# Mutating a minibinder against ComJ

The target is competence protein J (ComJ), a bacterial protein. Its site consists largely of loops, with aromatic residues lying among acidic ones.

Target sequence: MTEPTTTELAIFADYFQFYIQDESANEDFGDRWTEEAIDRLLAVGQFSVGIGTARNMTVPVVLSIHGDAPAEDFAEWDMVNECSISIRSDTLVIMGCTDHLPDAPRVPLASGTYRVRVSYSGLDSLSEDGLEGDDFYRLQLWPAPPAELAVRKARTVAAG

Starting minibinder, 86 residues: GFSLSMLGEEELRYYLRKMLQIANGIRFMYRRAKAAGDEEKYEEARAEAEELYEFFSNEFDSVKDELARKLIEQILEILGGVINDN

Predicted structure:
């Protein structure tokens, strides 16, 4: 049994978004951020996944690479989504939307298809001005055949 | 000042994809501020949308690359939605 490889990151989620992507990905997200995608805080491409955030600030992100599907611990989280991503350059990049690609954090990740589980906490912990909070984002990836986007736990507080 | 004609074809496409992400971010800001009833913030988002809309509208005719033109049209559509919302 291989232990997951975990990377802790501080990502500037400028414009309320950050991305994980294959290093060679060249996808636009113009039509992927539908009203529904904004409400669920997730937009999906083939080689990229966009994650919406509660704060337009530097947020804590934890990325874990697993050998197979991790335990379902949904009760601990405000919202949980699943989708898939394809890697073809043996490298995963994590970046805010205004970050410079050559400087962005990277994780080695063998080419293939991965399921992605995005778990969100602290979404209702923001200060009145929305600049401070305890929002936290966990991304878990494991090898799996592609699957359609699924909302595994919906947020109970109405988004605007 | 800055003009899209200063960029090579690949630089222009990369820049526009990033600007498309920013346009959606302005839409996020607007939607959240509107839902919160925070008029100062949603008017700020609208003002930013108007500024970018004017820039891309003025630059559009000088752009010949077909992919870049489609990206600009998407940017203008998103920003226009923010500007024209009641």
């Amino acid at each position: 049994m291989t232990e997951p490889t975990t990377t802790e990151l501080a990502i500037f989620a400028d414009y309320f978004q950050f991305y994980i992507q294959d290093e060679s990905a060249n996808e636009d997200f113009g039509d992927r951020w539908t009203e529904e995608a904004i409400d669920r805080l997730l937009a999906v491409g083939q080689f990229s996944v966009g994650i919406g955030t509660a704060r337009n600030m530097t947020v804590p992100v934890v990325l874990s690479i697993h050998g197979d599907a991790p335990a379902e611990d949904f009760a601990e989280w405000d919202m949980v989504n699943e989708c898939s991503i394809s890697i073809r350059s043996d490298t995963l990049v994590i970046m805010g939307c205004t970050d410079h690609l050559p400087d962005a954090p990277r994780v080695p990740l063998a080419s293939g298809t991965y399921r992605v589980r995005v778990s969100y906490s602290g979404l209702d912990s923001l200060s009145e001005d929305g600049l401070e909070g305890d929002d936290f984002y966990r991304l878990q990836l494991w090898p799996a055949p592609p699957a359609e986007l699924a909302v595994r736990k919906a947020r109970t507080v109405a988004a605007g | 000042g800055f003009s899209l004609s200063m960029l090579g074809e690949e630089e222009l496409r990369y820049y526009l994809r990033k600007m498309l992400q920013i346009a959606n971010g302005i839409r996020f800001m607007y939607r959240r501020a509107k839902a919160a009833g925070d008029e100062e913030k949603y008017e700020e988002a609208r003002a930013e949308a108007e500024e970018l809309y004017e820039f891309f509208s003025n630059e559009f005719d000088s752009v010949k690359d077909e992919l870049a033109r489609k990206l600009i049209e998407q940017i203008l559509e998103i920003l226009g939605g923010v500007i024209n919302d009641n």

All structures and binding outcomes here are computed, not measured. Each step mutates the incumbent, the best design so far. Target residues are labelled as such; all others are the binder's.

## Helix 1 and its surroundings

Do L20E, I22N, N24T and R27P together help, hurt or change nothing?

They hurt predicted binding badly, leaving no reliable pose. In the incumbent, L20 rests on target D28 and G30, I22 on target Y15 and T98, and N24 and R27 hydrogen-bond to the target backbone. Glutamate may repel target D28, and proline probably distorts helix 1.

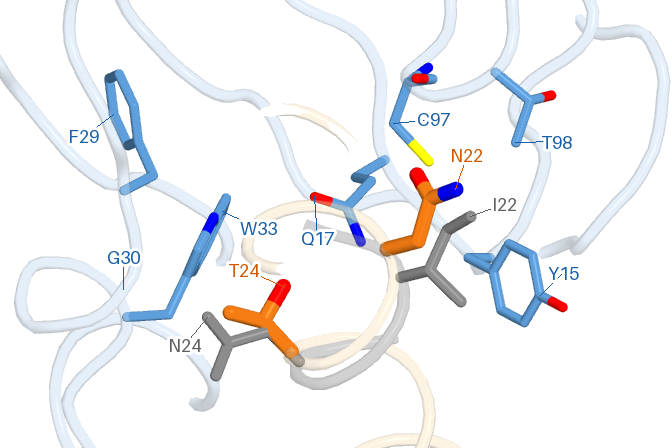
N24T and I22N near target Y15, F29 and W33, with old side chains gray, new ones orange and target residues blue. The close-ups each come from a single predicted structure, whose polar contacts are dashed; a bond that most other predictions lack is treated as absent in the text.

What do Y14Q, R27H, R31Q and R32L do to binding?

Predicted binding becomes much weaker, with no dependable placement. R27 normally forms a salt bridge with target E35, and R31 with target E35 and D39, so removing their charges is a likely cost.

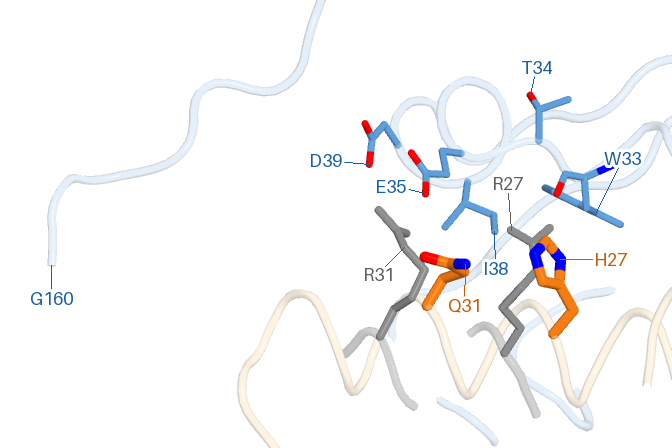
R27H and R31Q near target W33, E35 and D39.

Is a variant with Q21T, K41G and I78F at least as good as the incumbent?

No, it is predicted to fall far short. T21 still touches target C97 but loses glutamine's packing against target Y19 and its backbone hydrogen bond to target Q17. Neighbouring L20, I22 and N24 lose contacts too, while position 78 still meets target G30. Short, branched threonine may fit poorly.

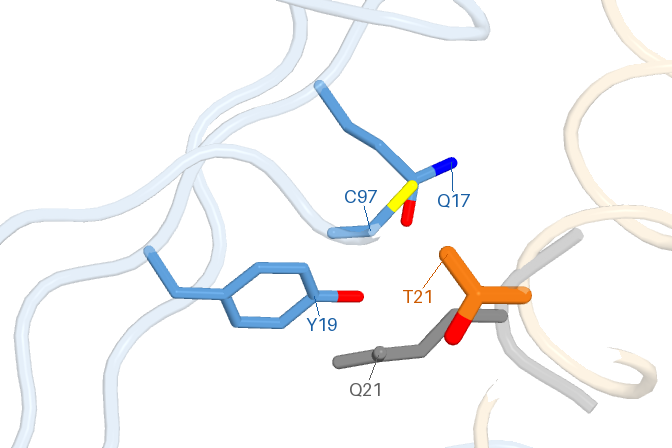
Q21T beside target Q17, Y19 and C97.

How do K18L, G25F, L71D and Q74G rate: helpful, harmful or neutral?

Very harmful, in a prediction that yields no trustworthy pose. G25 grazes target Y15 and Q17, perhaps leaving no room for a ring. On helix 3, L71D puts an acid where leucine lay against target D28.

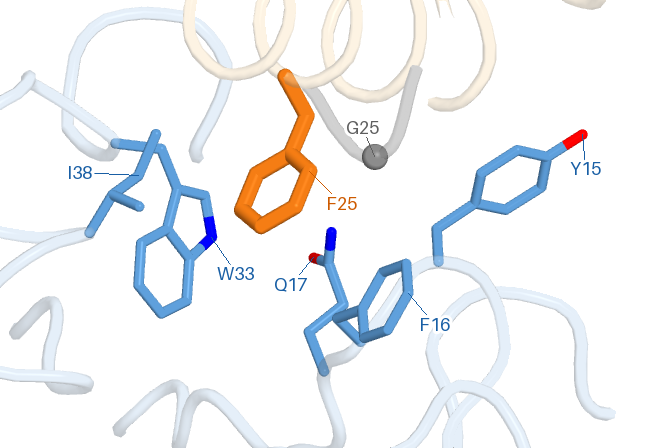
G25F near target Y15, Q17 and W33.

How does binding respond to Y14N, I22Q and F28Q?

It is predicted to weaken greatly, and the pose is uncertain. The incumbent's F28 nestles among target F16, Q17, W33 and I38. Glutamine probably covers this mostly nonpolar patch less well, and I22Q removes another nonpolar side chain.

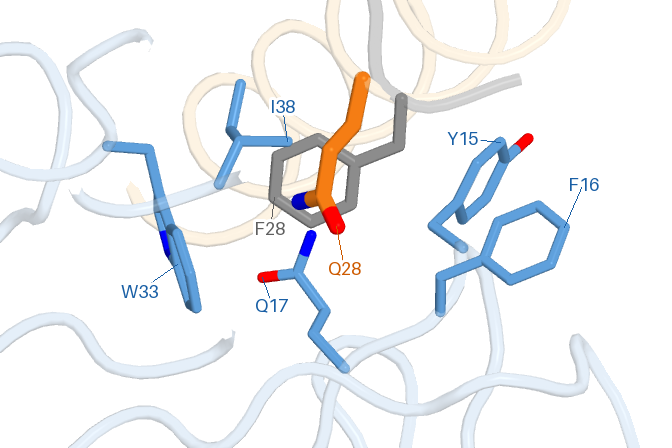
F28Q among target F16, Q17, W33 and I38.

Can R17T, L20H, R27L and R32L match the incumbent?

No, modelled binding is far weaker. H20 gains a hydrogen bond to target D28, but T17 no longer holds target N26 or D28. The new leucines touch target G30 and F16 without the arginines' salt bridge to target E35 or bonds to the backbone of target W33 and T53. These polar losses plausibly outweigh the gains.

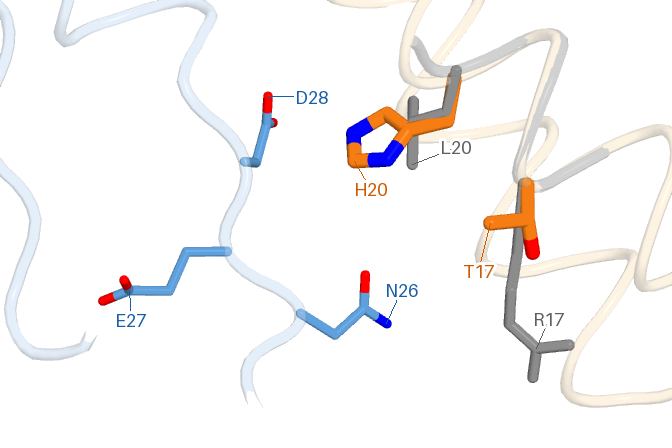
L20H and R17T near target N26, E27 and D28.

## Around the target's aromatic patch

Are Y14H, R17K, F28E and K41E a help, a hindrance or neither?

A major hindrance to predicted binding, with no settled pose. Glutamate at 28 would bring a charge against target W33 and I38, where shedding its water is probably costly.

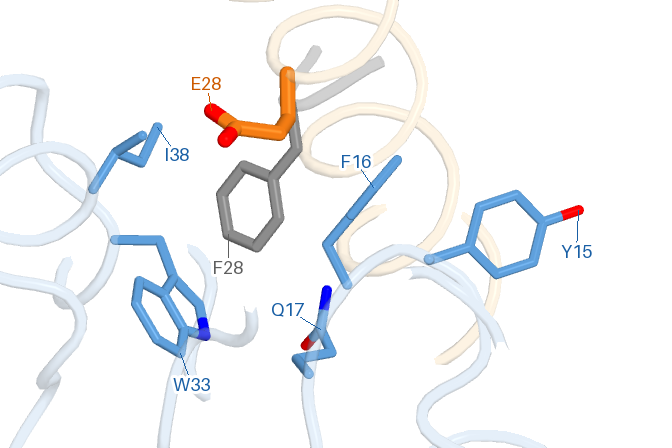
F28E among target F16, W33 and I38.

What follows for binding from L20K, Q21E, F28R and E48Q?

It becomes much weaker in the model, which cannot place the binder reliably. Arginine may suit the nonpolar surroundings of 28 no better than glutamate. E48Q also alters the helix 2 residue that hydrogen-bonds to target Y15.

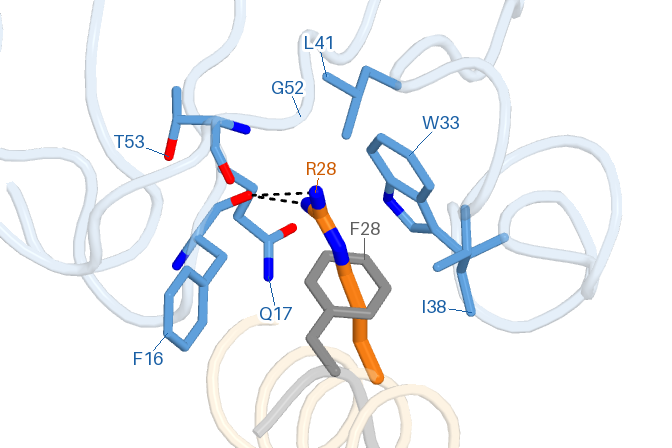
F28R near target F16, W33, I38 and L41.

With I22Y, R32N and K41E, does the binder hold the incumbent's level?

No, it is computed to fall far below, with its position unresolved. R32 lies along target F16 and bonds to the backbone of target T53, a reach asparagine probably lacks. Tyrosine at 22 could also crowd target Y15.

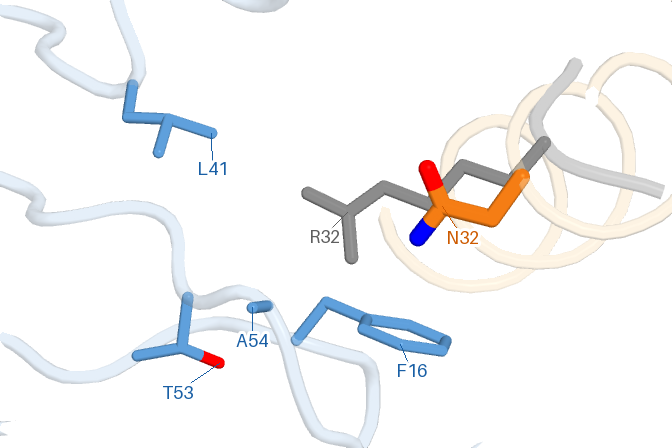
R32N near target F16, T53 and A54.

Do L20H, G25I and R31N improve, impair or preserve binding?

They severely impair predicted binding, and no convincing pose emerges. Isoleucine adds bulk where G25 approaches the target, while asparagine cannot reproduce R31's salt bridges. Either could matter.

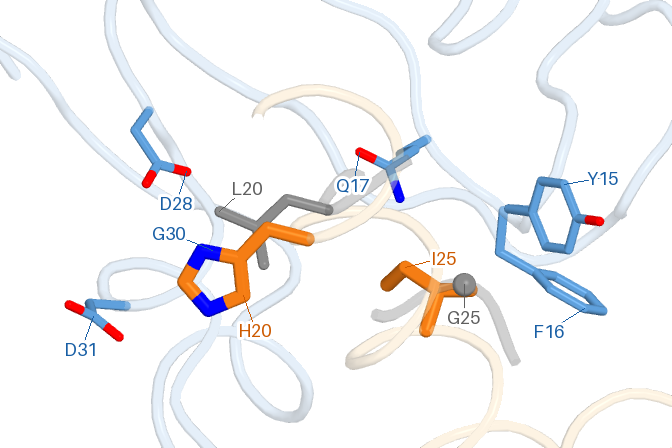
L20H and G25I near target Y15, Q17 and D28.

What is the effect of F28N, R31N and Q74Y?

Expected binding drops sharply, without a credible pose. Q74 only brushes the target, so losing the ring at 28 and the charge at 31, both beside target I38, seems the likelier cause.

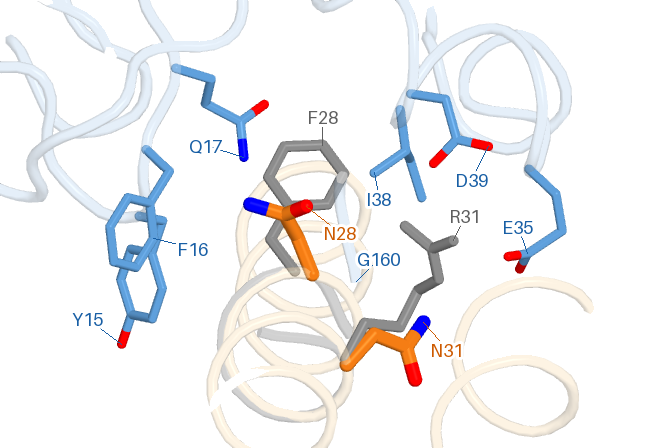
F28N and R31N near target F16, E35, I38 and D39.

Does the combination G25I, R32F and A35Q clear the incumbent's bar?

No, it is predicted to miss widely, and its placement is unclear. A35 has no lasting contact to lose, which points to crowding at 25 or loss of R32's bond to target T53.

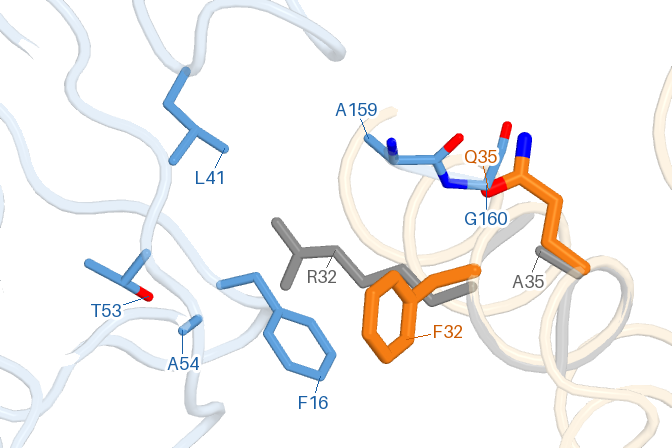
R32F and A35Q near target F16, L41 and T53.

## The target's strands, loops and acidic helix

Would K18R, N24L, R31K and E48K help, hurt or be neutral?

They hurt greatly in the prediction, giving no firm pose. Leucine's side chain cannot replace N24's hydrogen bond to the backbone of target F29, and E48K reverses the charge beside target Y15. Both may contribute.

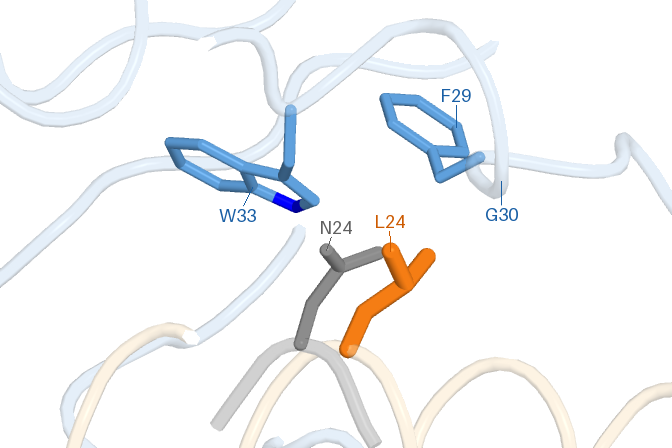
N24L beside target F29, G30 and W33.

What happens to binding with Q21N, N24M and R31K?

It is modelled as much weaker, with no assured pose. Position 21 shortens beside target Y19, and 24 loses its amide. Lysine keeps the charge at 31 but may span target E35 and D39 less well than arginine.

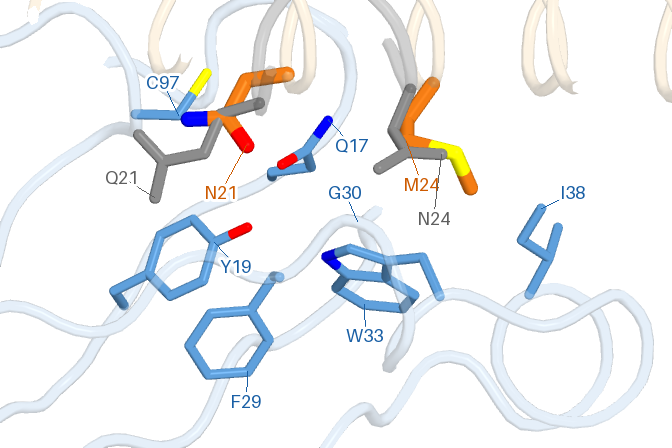
Q21N and N24M near target Y19, F29 and W33.

Do Q21M, A35R and E77A give a binder that equals the incumbent?

Yes, and it is predicted to surpass it, becoming the new incumbent. M21 keeps the backbone bond to target Q17 and offers target Y19 and C97 a less polar side chain. R35 adds a salt bridge to target D39, while position 77 makes no stable contact before or after. K18 and N24 gain bonds to the target backbone, though F28 loses target F16. Better packing and charge pairing are both plausible, but neither is tested alone.

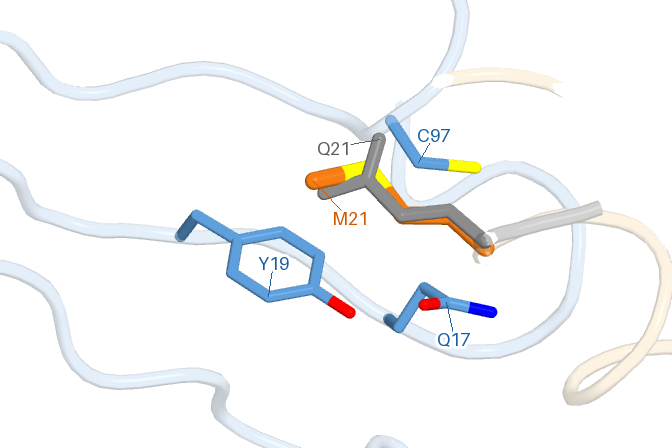
Q21M beside target Q17, Y19 and C97.

Are R17L, F28L, R31K and R35H beneficial, damaging or neutral?

Highly damaging to predicted binding. The binder sits differently: L28 meets target Y19 instead of target W33 and I38, L17 leaves target N26, and the salt bridges from 31 and 35 vanish. The ring and arginines may jointly set the orientation.

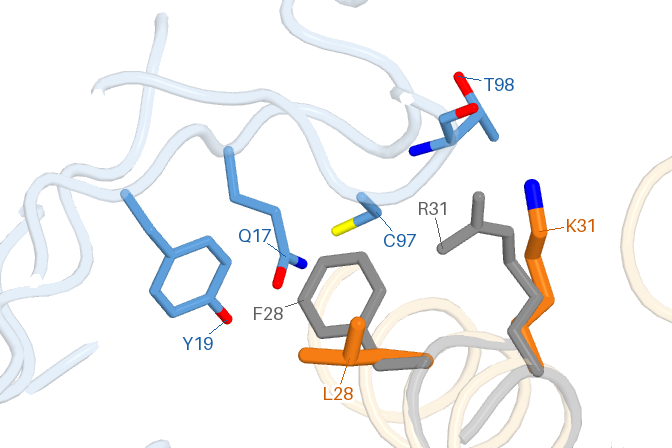
F28L and R31K with target Y19, C97 and T98.

What consequence do I26V, E48D and Q74A have?

Essentially none for predicted binding, so the incumbent stays. Shorter D48 loses the bond to target Y15, V26 still skims that ring, and A74 gives up glancing contacts. These interactions may be dispensable, or offset by R32's new bond to the backbone of target A54.

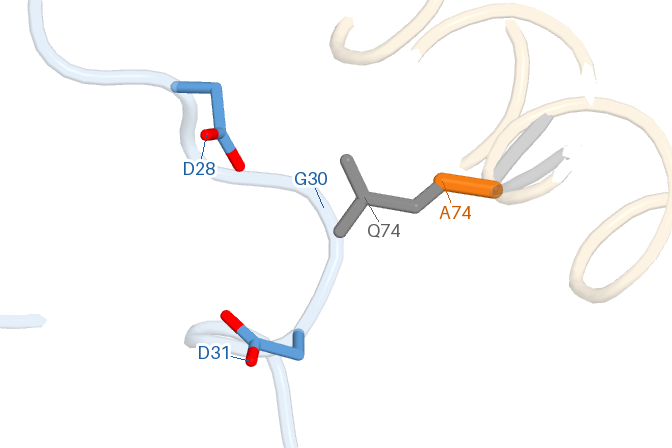
Q74A near target D28, G30 and D31.

Does a variant carrying K18D, I26V, F28Y and I78N measure up to the incumbent?

Yes, it has stronger predicted binding and takes over. The pose shifts, and D18 trades lysine's bonds to the backbone of target C97 and D99 for bonds to target H100 and the backbone of target L101. V26 settles against target Y15, Y28 adds target F16 to the ring's contacts, and N78 hydrogen-bonds to target D28. M21 gains target M95 but loses its backbone bond to target Q17. The benefit may come from this overall refitting; no single mutation can claim it.

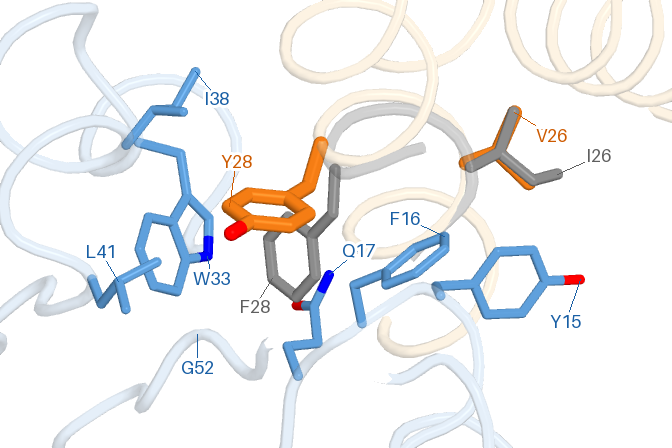
F28Y and I26V among target Y15, F16, W33 and I38.

## The whole interface

The best design carries K18D, Q21M, I26V, F28Y, A35R, E77A and I78N. Its interface is confidently modelled, and its predicted binding is far better than the start's.

Final sequence: GFSLSMLGEEELRYYLRDMLMIANGVRYMYRRAKRAGDEEKYEEARAEAEELYEFFSNEFDSVKDELARKLIEQILANLGGVINDN

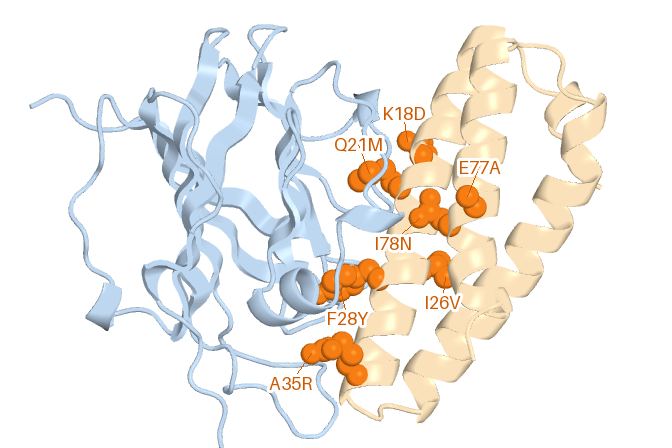
The final complex, with the target pale blue, the binder pale orange and mutated side chains as orange spheres.

Since mutations always come in groups, preferences at single positions are inferences. The predictions favor an interface carried by helix 1, with an aromatic ring at 28 against target F16, W33 and I38, methionine at 21 against target Y19, M95 and C97, and nonpolar residues at 22, 26 and 29 around target Y15. They favor arginines at 27, 31 and 35 along the acidic stretch from target D31 to D39, and another at 32 beside target F16. Aspartate at 18 and asparagines at 24 and 78 supply hydrogen bonds around this core.

The predictions disfavor combinations that add bulk at G25, remove the ring at 28 or the amide at 24, shorten residue 21, replace those arginines, or put proline into helix 1.